Scientist: The target is a DUF982 domain-containing protein from the Rhizobium/Agrobacterium group.

Target sequence: MHPNEIPKPTEIEWQPVMVTFPDGRVHKICGPLEAFEVLSCEPEDKLYLNAKLCCRLAMERKMSADKARLAFIAATLERMLKVV

Starting antibody Fv, numbered sequentially along each chain: VH: QVQLQQSDAELVKPGASVKISCKASGYTFTLNLMHWVKQKPEQGLEWIGYIVPQNGDTKYNEKFKGKATLTADKSSSTAYMQLNSLTSEDSAVYFCKMDSRDYWGQGTTLTVSS VL: DIVMTQSQKFMSTSLGNRVSVTCKASQNVYRLLAWFQQKPGQSPKTLIYSASNRASGVPDRFTGSGSGTDFTLTINNVQSEDLAEYFCQQGLSSSLTFGGGTKLEIK

Predicted structure:
């Protein structure tokens, strides 16, 4: 992203997070949009709901990308720990 | 299981105000956006706005600014939509809708009649 | 605003047939596209989320496909209970927008 442009909601980025999917593939998640898509299969637990909310708020510019990233990591750590 | 239970149908006169409620259960109320959607007979769905129950922040469709006011009560897990200065154009079914997983309330029919 | 267009307002088919309902977005919405079924007098029911994922309890004869701007809901082996209106919704912007709907009739 160029330093003198205001990013669109789809261009908001964070330090990448590596996520292992149930099929064993590893995806590099670079921002709240991709994270929101990953969480769309979300079970109805508090970590996933919170992460999805935070990603939504980051895309609305109502929350920092860094805070949303931390919420996403918390949710994916639970998912990763349960993957065989 | 997520449930969104809306208040009963309303029959009101033009110029009045109405307040529709949406009680949430089966999830943590403050961890999701709550949307409101209008559906007129034989017409599509129209987004009114959302509220962030965690802090009360709102965003409105420009068409509904001044018409609709969204609030939430965290202690009762209930979202509210107030509609003001009612006209026949406000006669519709109104839904609350959870942002995550797209759960819908059962709808509240509003009839504005002389 | 992201405009969602369903070009077919009405579709008619016979039991057991395959039908496809289309939805076009005015800009890239990635895979953030949901399909809803609404039967007369009822609230919308989620069929498909994230373009192709079936919601819990939805029969596998409902499939979603597409990404970007062009999306399709396919109903295989149409059943009598599939008489309904079908709407698409983009989920990219929290300012939600919906397709105009496609009413499916079964003869």
């Amino acid at each position: 992203m160029h330093p003198n442009e205001i990013p669109k909601p789809t261009e908001i980025e964070w330090q990448p997070v590596m996520v292992t999917f149930p099929d064993g593939r590893v995806h590099k998640i670079c921002g709240p949009l991709e994270a929101f898509e990953v969480l769309s299969c979300e079970p109805e637990d508090k970590l996933y709901l919170n992460a999805k909310l935070c990603c939504r708020l980051a895309m609305e510019r109502k929350m920092s990308a860094d805070k949303a990233r931390l919420a996403f990591i918390a949710a994916t750590l639970e998912r990763m720990l349960k993957v065989v | 299981q997520v449930q969104l239970q809306q208040s009963d149908a309303e029959l009101v006169k033009p110029g009045a105000s109405v307040k529709i409620s949406c009680k949430a259960s089966g999830y943590t109320f403050t961890l999701n956006l709550m949307h409101w959607v209008k559906q007129k007979p034989e017409q599509g769905l129209e987004w009114i706005g959302y509220i962030v129950p965690q802090n009360g922040d709102t965003k409105y469709n420009e068409k509904f600014k001044g018409k609709a006011t969204l609030t939430a009560d965290k202690s009762s897990s209930t979202a509210y939509m107030q509609l003001n200065s009612l006209t026949s154009e406000d006669s519709a079914v109104y839904f609350c809708k959870m942002d995550s997983r797209d759960y819908w309330g059962q709808g509240t029919t509003l009839t504005v009649s002389s | 605003d992201i405009v969602m267009t369903q070009s077919q307002k009405f579709m008619s088919t016979s039991l057991g047939n395959r039908v496809s309902v289309t939805c076009k977005a005015s800009q890239n919405v990635y895979r953030l596209l949901a399909w809803f079924q609404q039967k007369p007098g009822q609230s919308p029911k989620t069929l498909i989320y994230s373009a192709s994922n079936r919601a819990s309890g939805v029969p596998d004869r409902f499939t979603g496909s597409g990404s970007g701007t062009d999306f399709t809901l396919t109903i295989n082996n149409v059943q009598s209970e599939d008489l309904a209106e079908y709407f698409c919704q983009q989920g990219l912007s929290s300012s939600l927008t919906f397709g105009g709907g496609t009413k499916l009739e079964i003869k």

Colleague: The structures here are computed rather than measured, so every effect on binding is a prediction.

Scientist: What happens in the first round, with heavy Y50W/light S94R?

Colleague: The pair is expected to hurt badly, so the starting design stays. Heavy Tyr50 hydrogen-bonds to target Glu60 and Lys62, and light Ser94 to target Arg56 and Glu60. Both hydroxyls give way to larger groups, and the model can no longer place the antibody reliably. Crowding or repulsion from target Arg56 could be responsible.

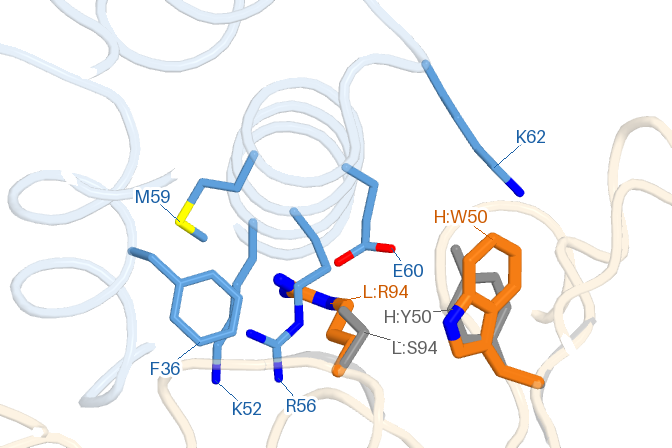
Heavy Y50W/light S94R laid onto the earlier pose near target Arg56, Glu60 and Lys62, with old side chains gray, new ones orange and target residues blue. Dashes in these pictures mark polar contacts in a single prediction; the text counts only contacts that most of the models share.

Scientist: How about heavy L31Y/light L96D?

Colleague: This is also expected to hurt a great deal. Heavy Leu31 rests against target Lys46, Leu49 and Asn50, while light Leu96 has no steady contact. The variant has no dependable binding geometry. Tyrosine may fit that helical surface poorly, or aspartate may disturb the antibody itself.

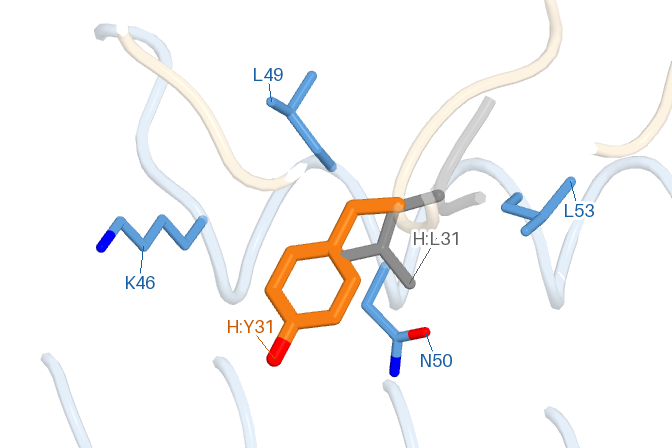
Heavy L31Y beside target Lys46, Leu49, Asn50 and Leu53.

Scientist: And heavy L33E/R101V?

Colleague: Expect it to hurt severely. Heavy Leu33 lies against target Leu53 and Arg56, and heavy Arg101 hydrogen-bonds to the backbone of target Glu42. Glutamate brings charge to a greasy contact, and valine's side chain cannot donate that bond. The predicted arrangement becomes uncertain, and either change could be the cause.

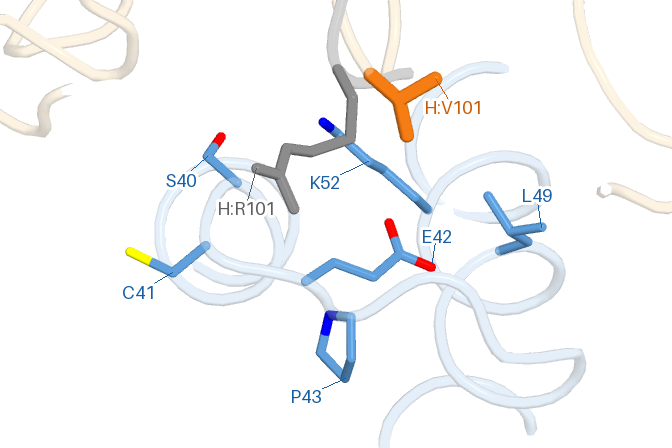
Heavy R101V laid onto the earlier pose near target Glu42, Pro43 and Leu49.

Scientist: What does heavy D99E/R101W do?

Colleague: It is expected to help, and becomes the best design so far. Heavy Glu99 keeps the aspartate's salt bridge to target Arg56 and, one carbon longer, also presses against that residue and target Phe36. Heavy Trp101 trades the bond to target Glu42 for contact with target Glu44 and Leu49. The added packing plausibly outweighs lost hydrogen bonds, including heavy Tyr50's to target Lys62 and light Ser94's to target Arg56, though neither change can claim the credit alone.

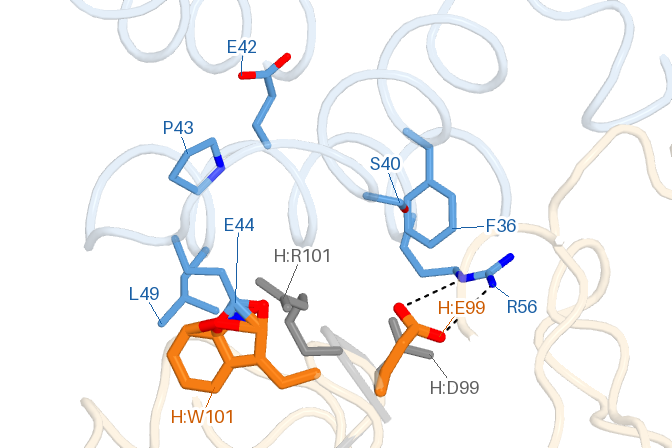
Heavy D99E/R101W with target Phe36, Glu44, Leu49 and Arg56.

Scientist: Building on that, what about heavy S100L/light G91Y?

Colleague: Those changes are expected to hurt considerably. Heavy Leu100 leans on target Lys52, which the serine only grazed. Light Tyr91 keeps the glycine's backbone bond to target Arg56 and reaches target Phe36, but heavy Glu99 loses its own contact with that ring. The bulk may displace useful neighbours, though the contacts hardly explain so large a loss.

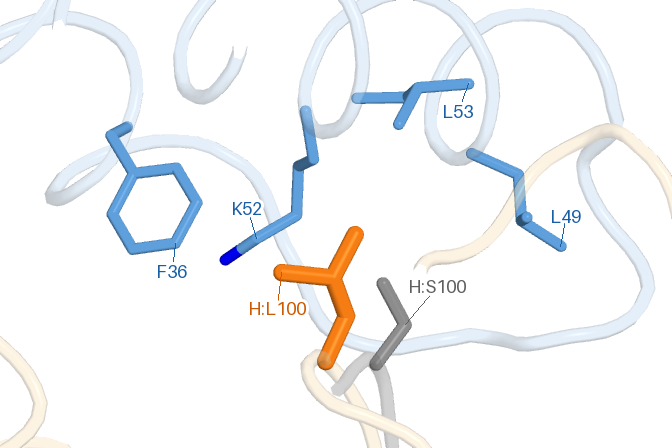
Heavy S100L near target Phe36, Leu49, Lys52 and Leu53.

Scientist: What about heavy D57Y by itself?

Colleague: It is expected to hurt. Heavy Asp57 forms a salt bridge with target Lys62, whereas tyrosine merely lies against the lysine. Heavy Tyr50 also loses its packing against target Glu60 and Lys62. A small acid seems better suited here than a neutral ring.

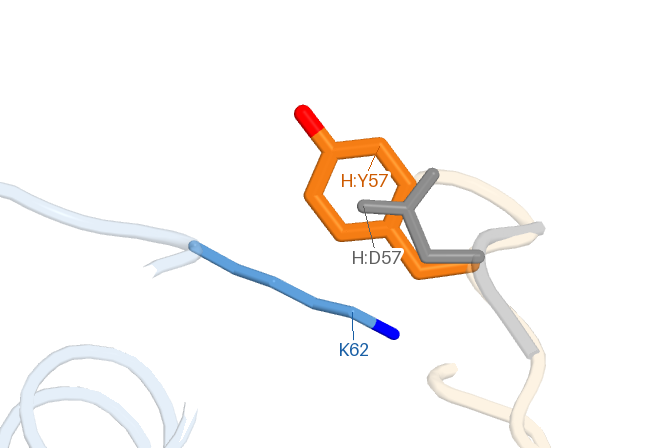
Heavy D57Y next to target Lys62.

Scientist: How does heavy N32R/light Y49E fare?

Colleague: It is expected to hurt heavily. Heavy Asn32 just skims target Leu49 and Leu53, as light Tyr49, in the framework, does target Ser40 and Cys41. With both replaced, the model finds no convincing placement. Charges may be unwelcome beside these uncharged patches, but such faint contacts say little about why.

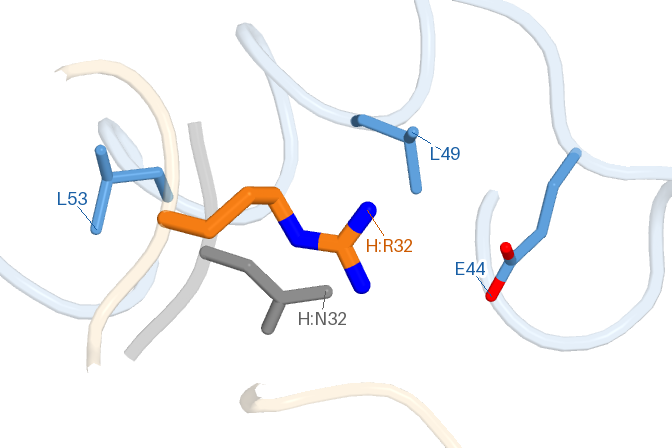
Heavy N32R near target Glu44, Leu49 and Leu53.

Scientist: Next comes heavy T30I/light L32A.

Colleague: That combination is expected to hurt greatly. Heavy Thr30 only brushes target Leu53, while light Leu32 sits against target Phe36 and Glu37. How the variant would bind is unclear. Alanine probably leaves a gap in that hydrophobic contact, although the isoleucine may contribute too.

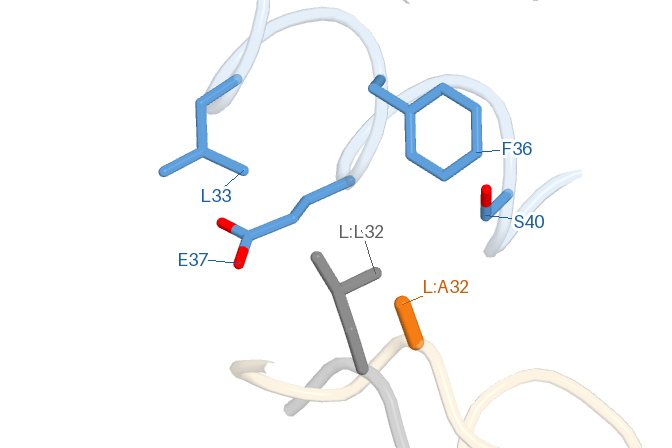
Light L32A facing target Leu33, Phe36, Glu37 and Ser40.

Scientist: And heavy Y27W/light Y30R?

Colleague: Together they are expected to help, and both carry forward into the best design so far. Heavy Tyr27 has no steady contact at this stage, but the larger tryptophan spans target Asp45, Lys46 and Leu49. Light Arg30 keeps the tyrosine's contact with target Leu33 and adds a salt bridge to target Glu37. Heavy Thr28 also meets target Leu49, while heavy Leu31 slips off target Asn50. Extra coverage and complementary charge are both plausible reasons for the gain.

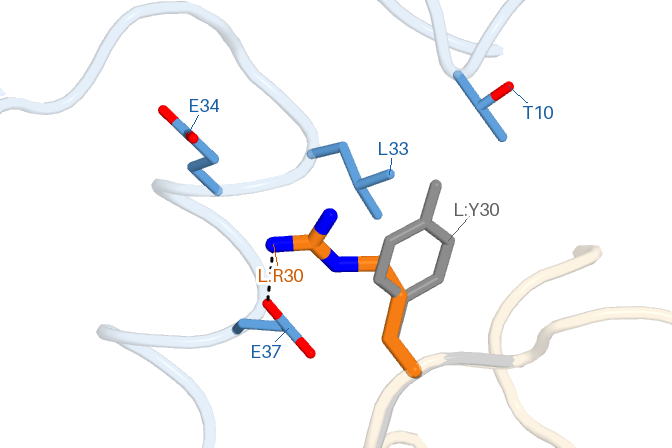
Light Y30R with target Thr10, Leu33, Glu34 and Glu37.

Scientist: What comes of heavy L33D/D57W?

Colleague: It is expected to hurt sharply. Heavy Leu33 lies along target Arg56, and heavy Asp57 pairs with target Lys62. The changes remove a hydrophobic side chain and a salt bridge at once, and no reliable complex emerges. An acid at heavy position 33 might look attractive beside arginine, but heavy Glu99 already supplies that charge.

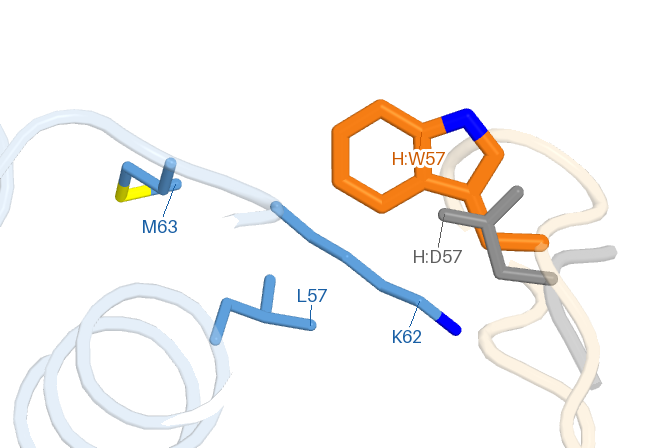
Heavy D57W near target Leu57, Lys62 and Met63.

Scientist: What about light R30S/S94G?

Colleague: Little difference is expected, so the best design so far stands. Light Ser30 replaces the arginine's salt bridge and packing with a hydrogen bond to target Glu37. Light Gly94 gives up the serine's contact with target Arg56 but still bonds to target Glu60, through its backbone. Light Leu32 also regains contact with target Leu33. With these polar partners still satisfied, the salt bridge appears dispensable.

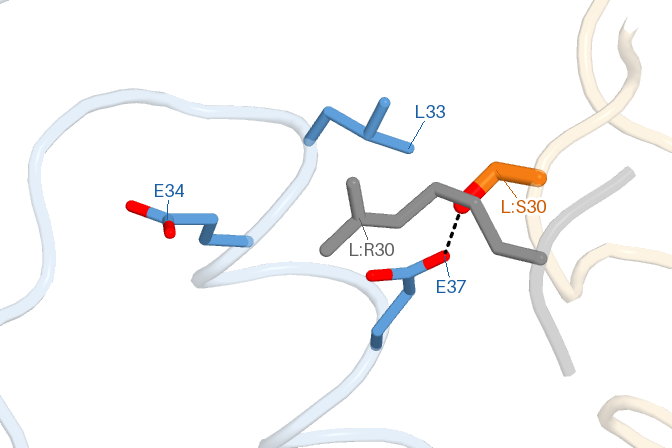
Light R30S beside target Leu33, Glu34 and Glu37.

Scientist: Does heavy S100N matter?

Colleague: It is expected to be about neutral and isn't kept. Heavy Ser100 now hydrogen-bonds to target Lys52. Asparagine preserves that bond and adds contact with target Leu49 and Lys52, with no clear benefit. Either small polar side chain seems adequate.

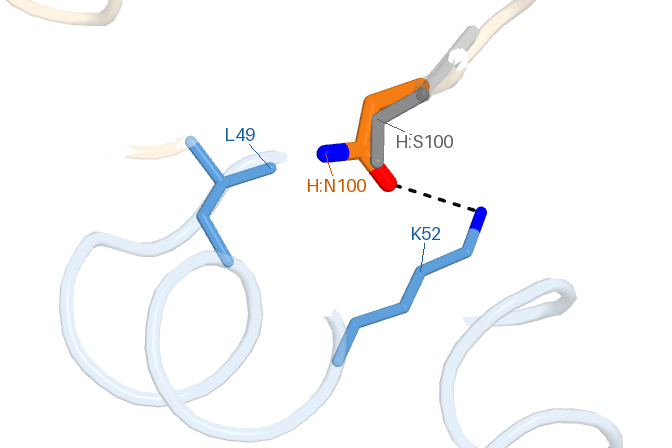
Heavy S100N with target Leu49 and Lys52.

Scientist: How about heavy Y103K/light L32W?

Colleague: Expect these to hurt a lot. Heavy Tyr103 lightly touches target Glu44, so lysine might seem a natural partner, yet the model cannot settle on a pose. Tryptophan may be too large for the spot light Leu32 fills against target Phe36 and Glu37, though the two effects can't be separated.

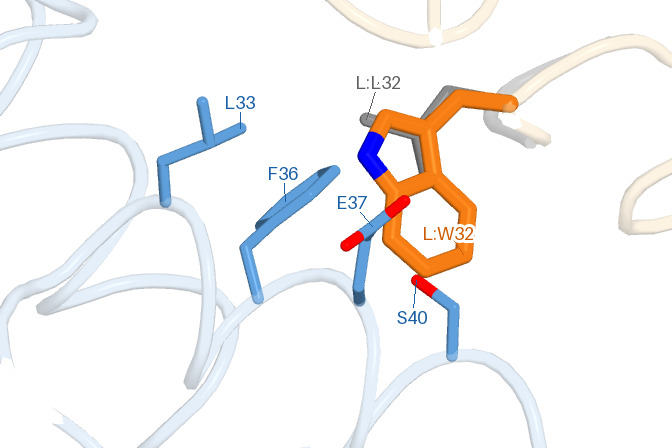
Light L32W laid onto the earlier pose near target Leu33, Phe36 and Glu37.

Scientist: And heavy Y50F/light L32F?

Colleague: This pair is expected to hurt. Heavy Phe50 still touches target Glu60 but lacks the hydroxyl that bonded to it. Light Phe32 adds target Leu33 to the leucine's contacts, while target Glu37 loses its packing with light Arg30 and its bond to the backbone of light Arg31. More hydrophobic contact apparently fails to repay the lost hydrogen bonds.

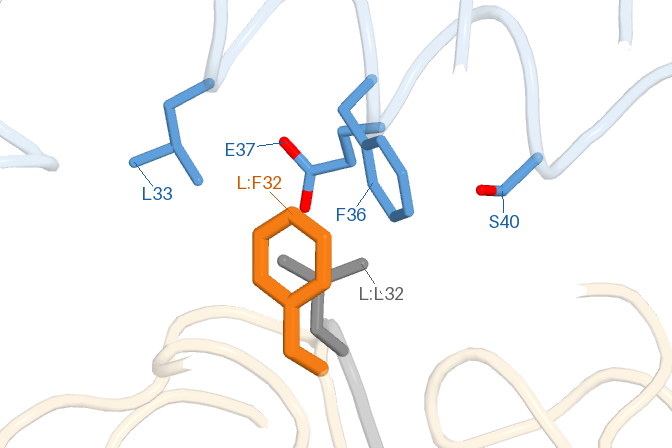
Light L32F against target Leu33, Phe36 and Glu37.

Scientist: What happens with heavy N32D/light S94D?

Colleague: They are expected to hurt markedly. Heavy Asn32 sits at the fringe of target Leu49 and Leu53, and light Ser94 touches target Arg56 and bonds to target Glu60. The variant's position on the target is unresolved. One aspartate could repel that glutamate, and the other could be poorly solvated beside the leucines.

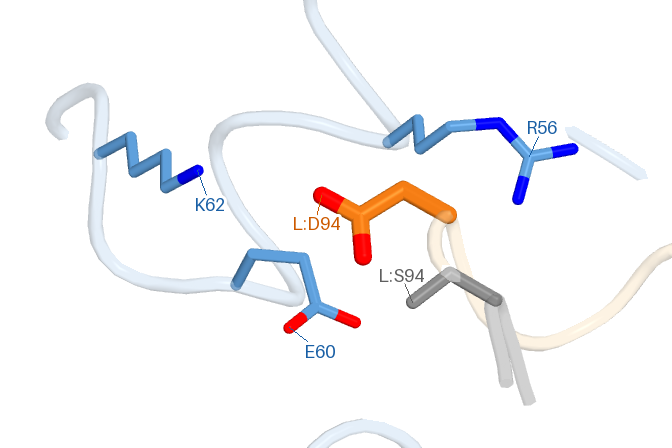
Light S94D near target Arg56, Glu60 and Lys62.

Scientist: What about heavy V52F/light S50Q?

Colleague: It is expected to hurt. Heavy Phe52 firms up the valine's marginal contact with target Leu53 and Leu57, and light Gln50 does likewise at target Ser40. However, heavy Leu33, Tyr50 and Asp57 lose packing against target Arg56, Glu60 and Lys62, respectively. The larger side chains may prop the surfaces apart.

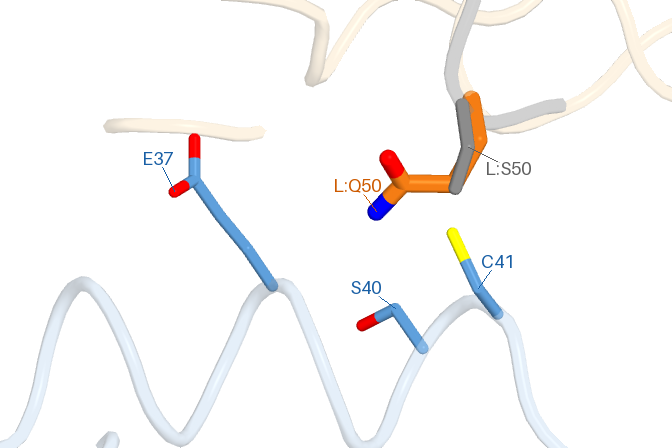
Light S50Q near target Glu37, Ser40 and Cys41.

Scientist: How does light L92N/S94Y do?

Colleague: It is expected to hurt substantially. Light Leu92 touches target Thr10 and bonds through its backbone to target Arg56, while light Ser94 sits by target Arg56 and Glu60. No trustworthy pose remains. Asparagine offers less hydrophobic surface, and tyrosine may overfill a site that accepts serine or glycine.

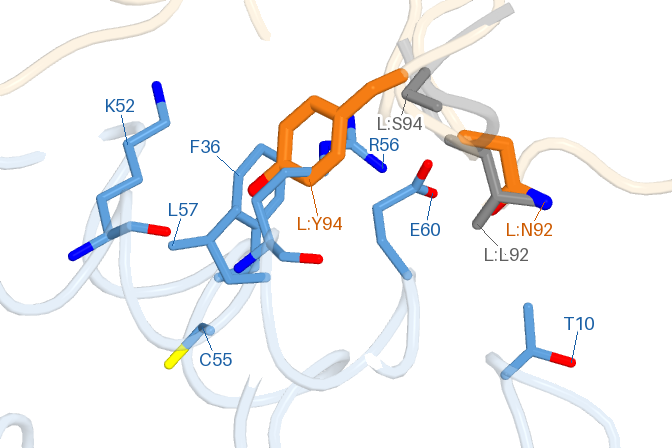
Light L92N/S94Y laid onto the earlier pose near target Thr10, Arg56 and Glu60.

Scientist: And heavy W101K?

Colleague: That is expected to help, making it the best design so far. Lysine gives up the tryptophan's contact with target Leu49, keeps the one with target Glu44, and restores the bond to the backbone of target Glu42 that the original arginine made. Heavy Tyr103 now lies against target Glu44, and heavy Leu31 regains target Asn50. A flexible, positive hydrogen-bond donor seems to suit this acidic loop better than a ring.

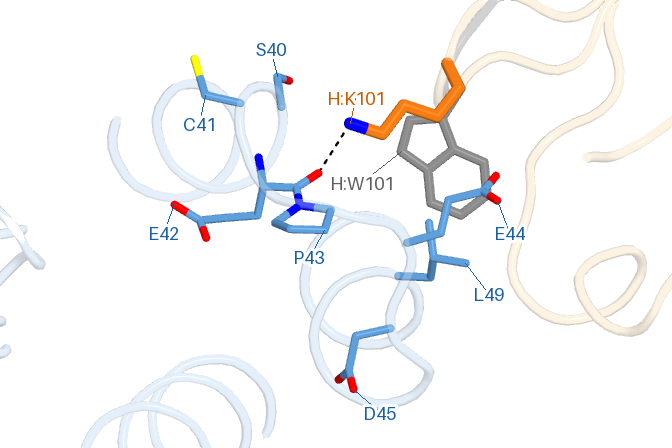
Heavy W101K beside target Glu42, Pro43, Glu44 and Leu49.

Scientist: Which design is best overall?

Colleague: That one, carrying heavy Y27W/D99E/R101K and light Y30R. It is predicted to bind far better than the start, with a confidently modelled interface.

Final sequences: VH: QVQLQQSDAELVKPGASVKISCKASGWTFTLNLMHWVKQKPEQGLEWIGYIVPQNGDTKYNEKFKGKATLTADKSSSTAYMQLNSLTSEDSAVYFCKMESKDYWGQGTTLTVSS VL: DIVMTQSQKFMSTSLGNRVSVTCKASQNVRRLLAWFQQKPGQSPKTLIYSASNRASGVPDRFTGSGSGTDFTLTINNVQSEDLAEYFCQQGLSSSLTFGGGTKLEIK

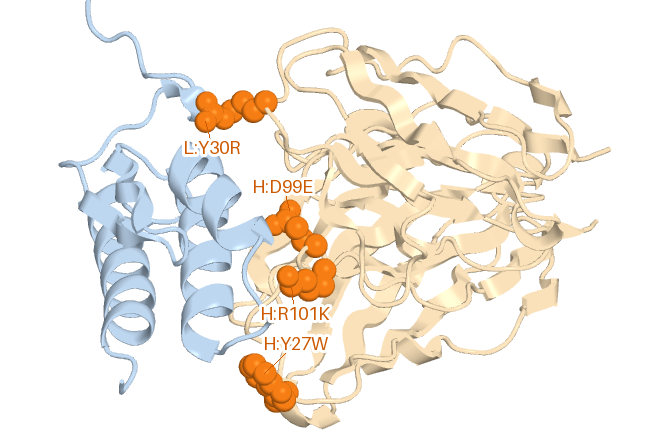
The whole final complex, with the target pale blue, the binder pale orange and side chains that differ from the start as orange spheres.

Scientist: So what does this target want from a binder?

Colleague: The predictions favor surrounding target Arg56 with an acid at heavy position 99, leucine at heavy 33 and backbone bonds from light Gly91 and Leu92. Target Glu60 takes heavy Tyr50's hydroxyl, heavy Lys59's charge and a small residue at light 94, while target Lys62 prefers aspartate to a ring at heavy 57. The acidic loop at target Glu42 and Glu44 favors lysine at heavy 101. Hydrophobic coverage comes from heavy Trp27 and Leu31 over target Leu49, and light Leu32 against target Phe36. Target Glu37 accepts arginine or serine at light 30, and target Lys52 takes serine or asparagine at heavy 100.

The predictions argue against charges at heavy 32 and 33, bulk at heavy 52 or light 91 and 94, resizing light Leu32, and removing heavy Tyr50's hydroxyl. Those warnings come from paired changes, so each is tentative. Above all, avoid buying new contacts at the expense of the network around target Arg56, Glu60 and Lys62.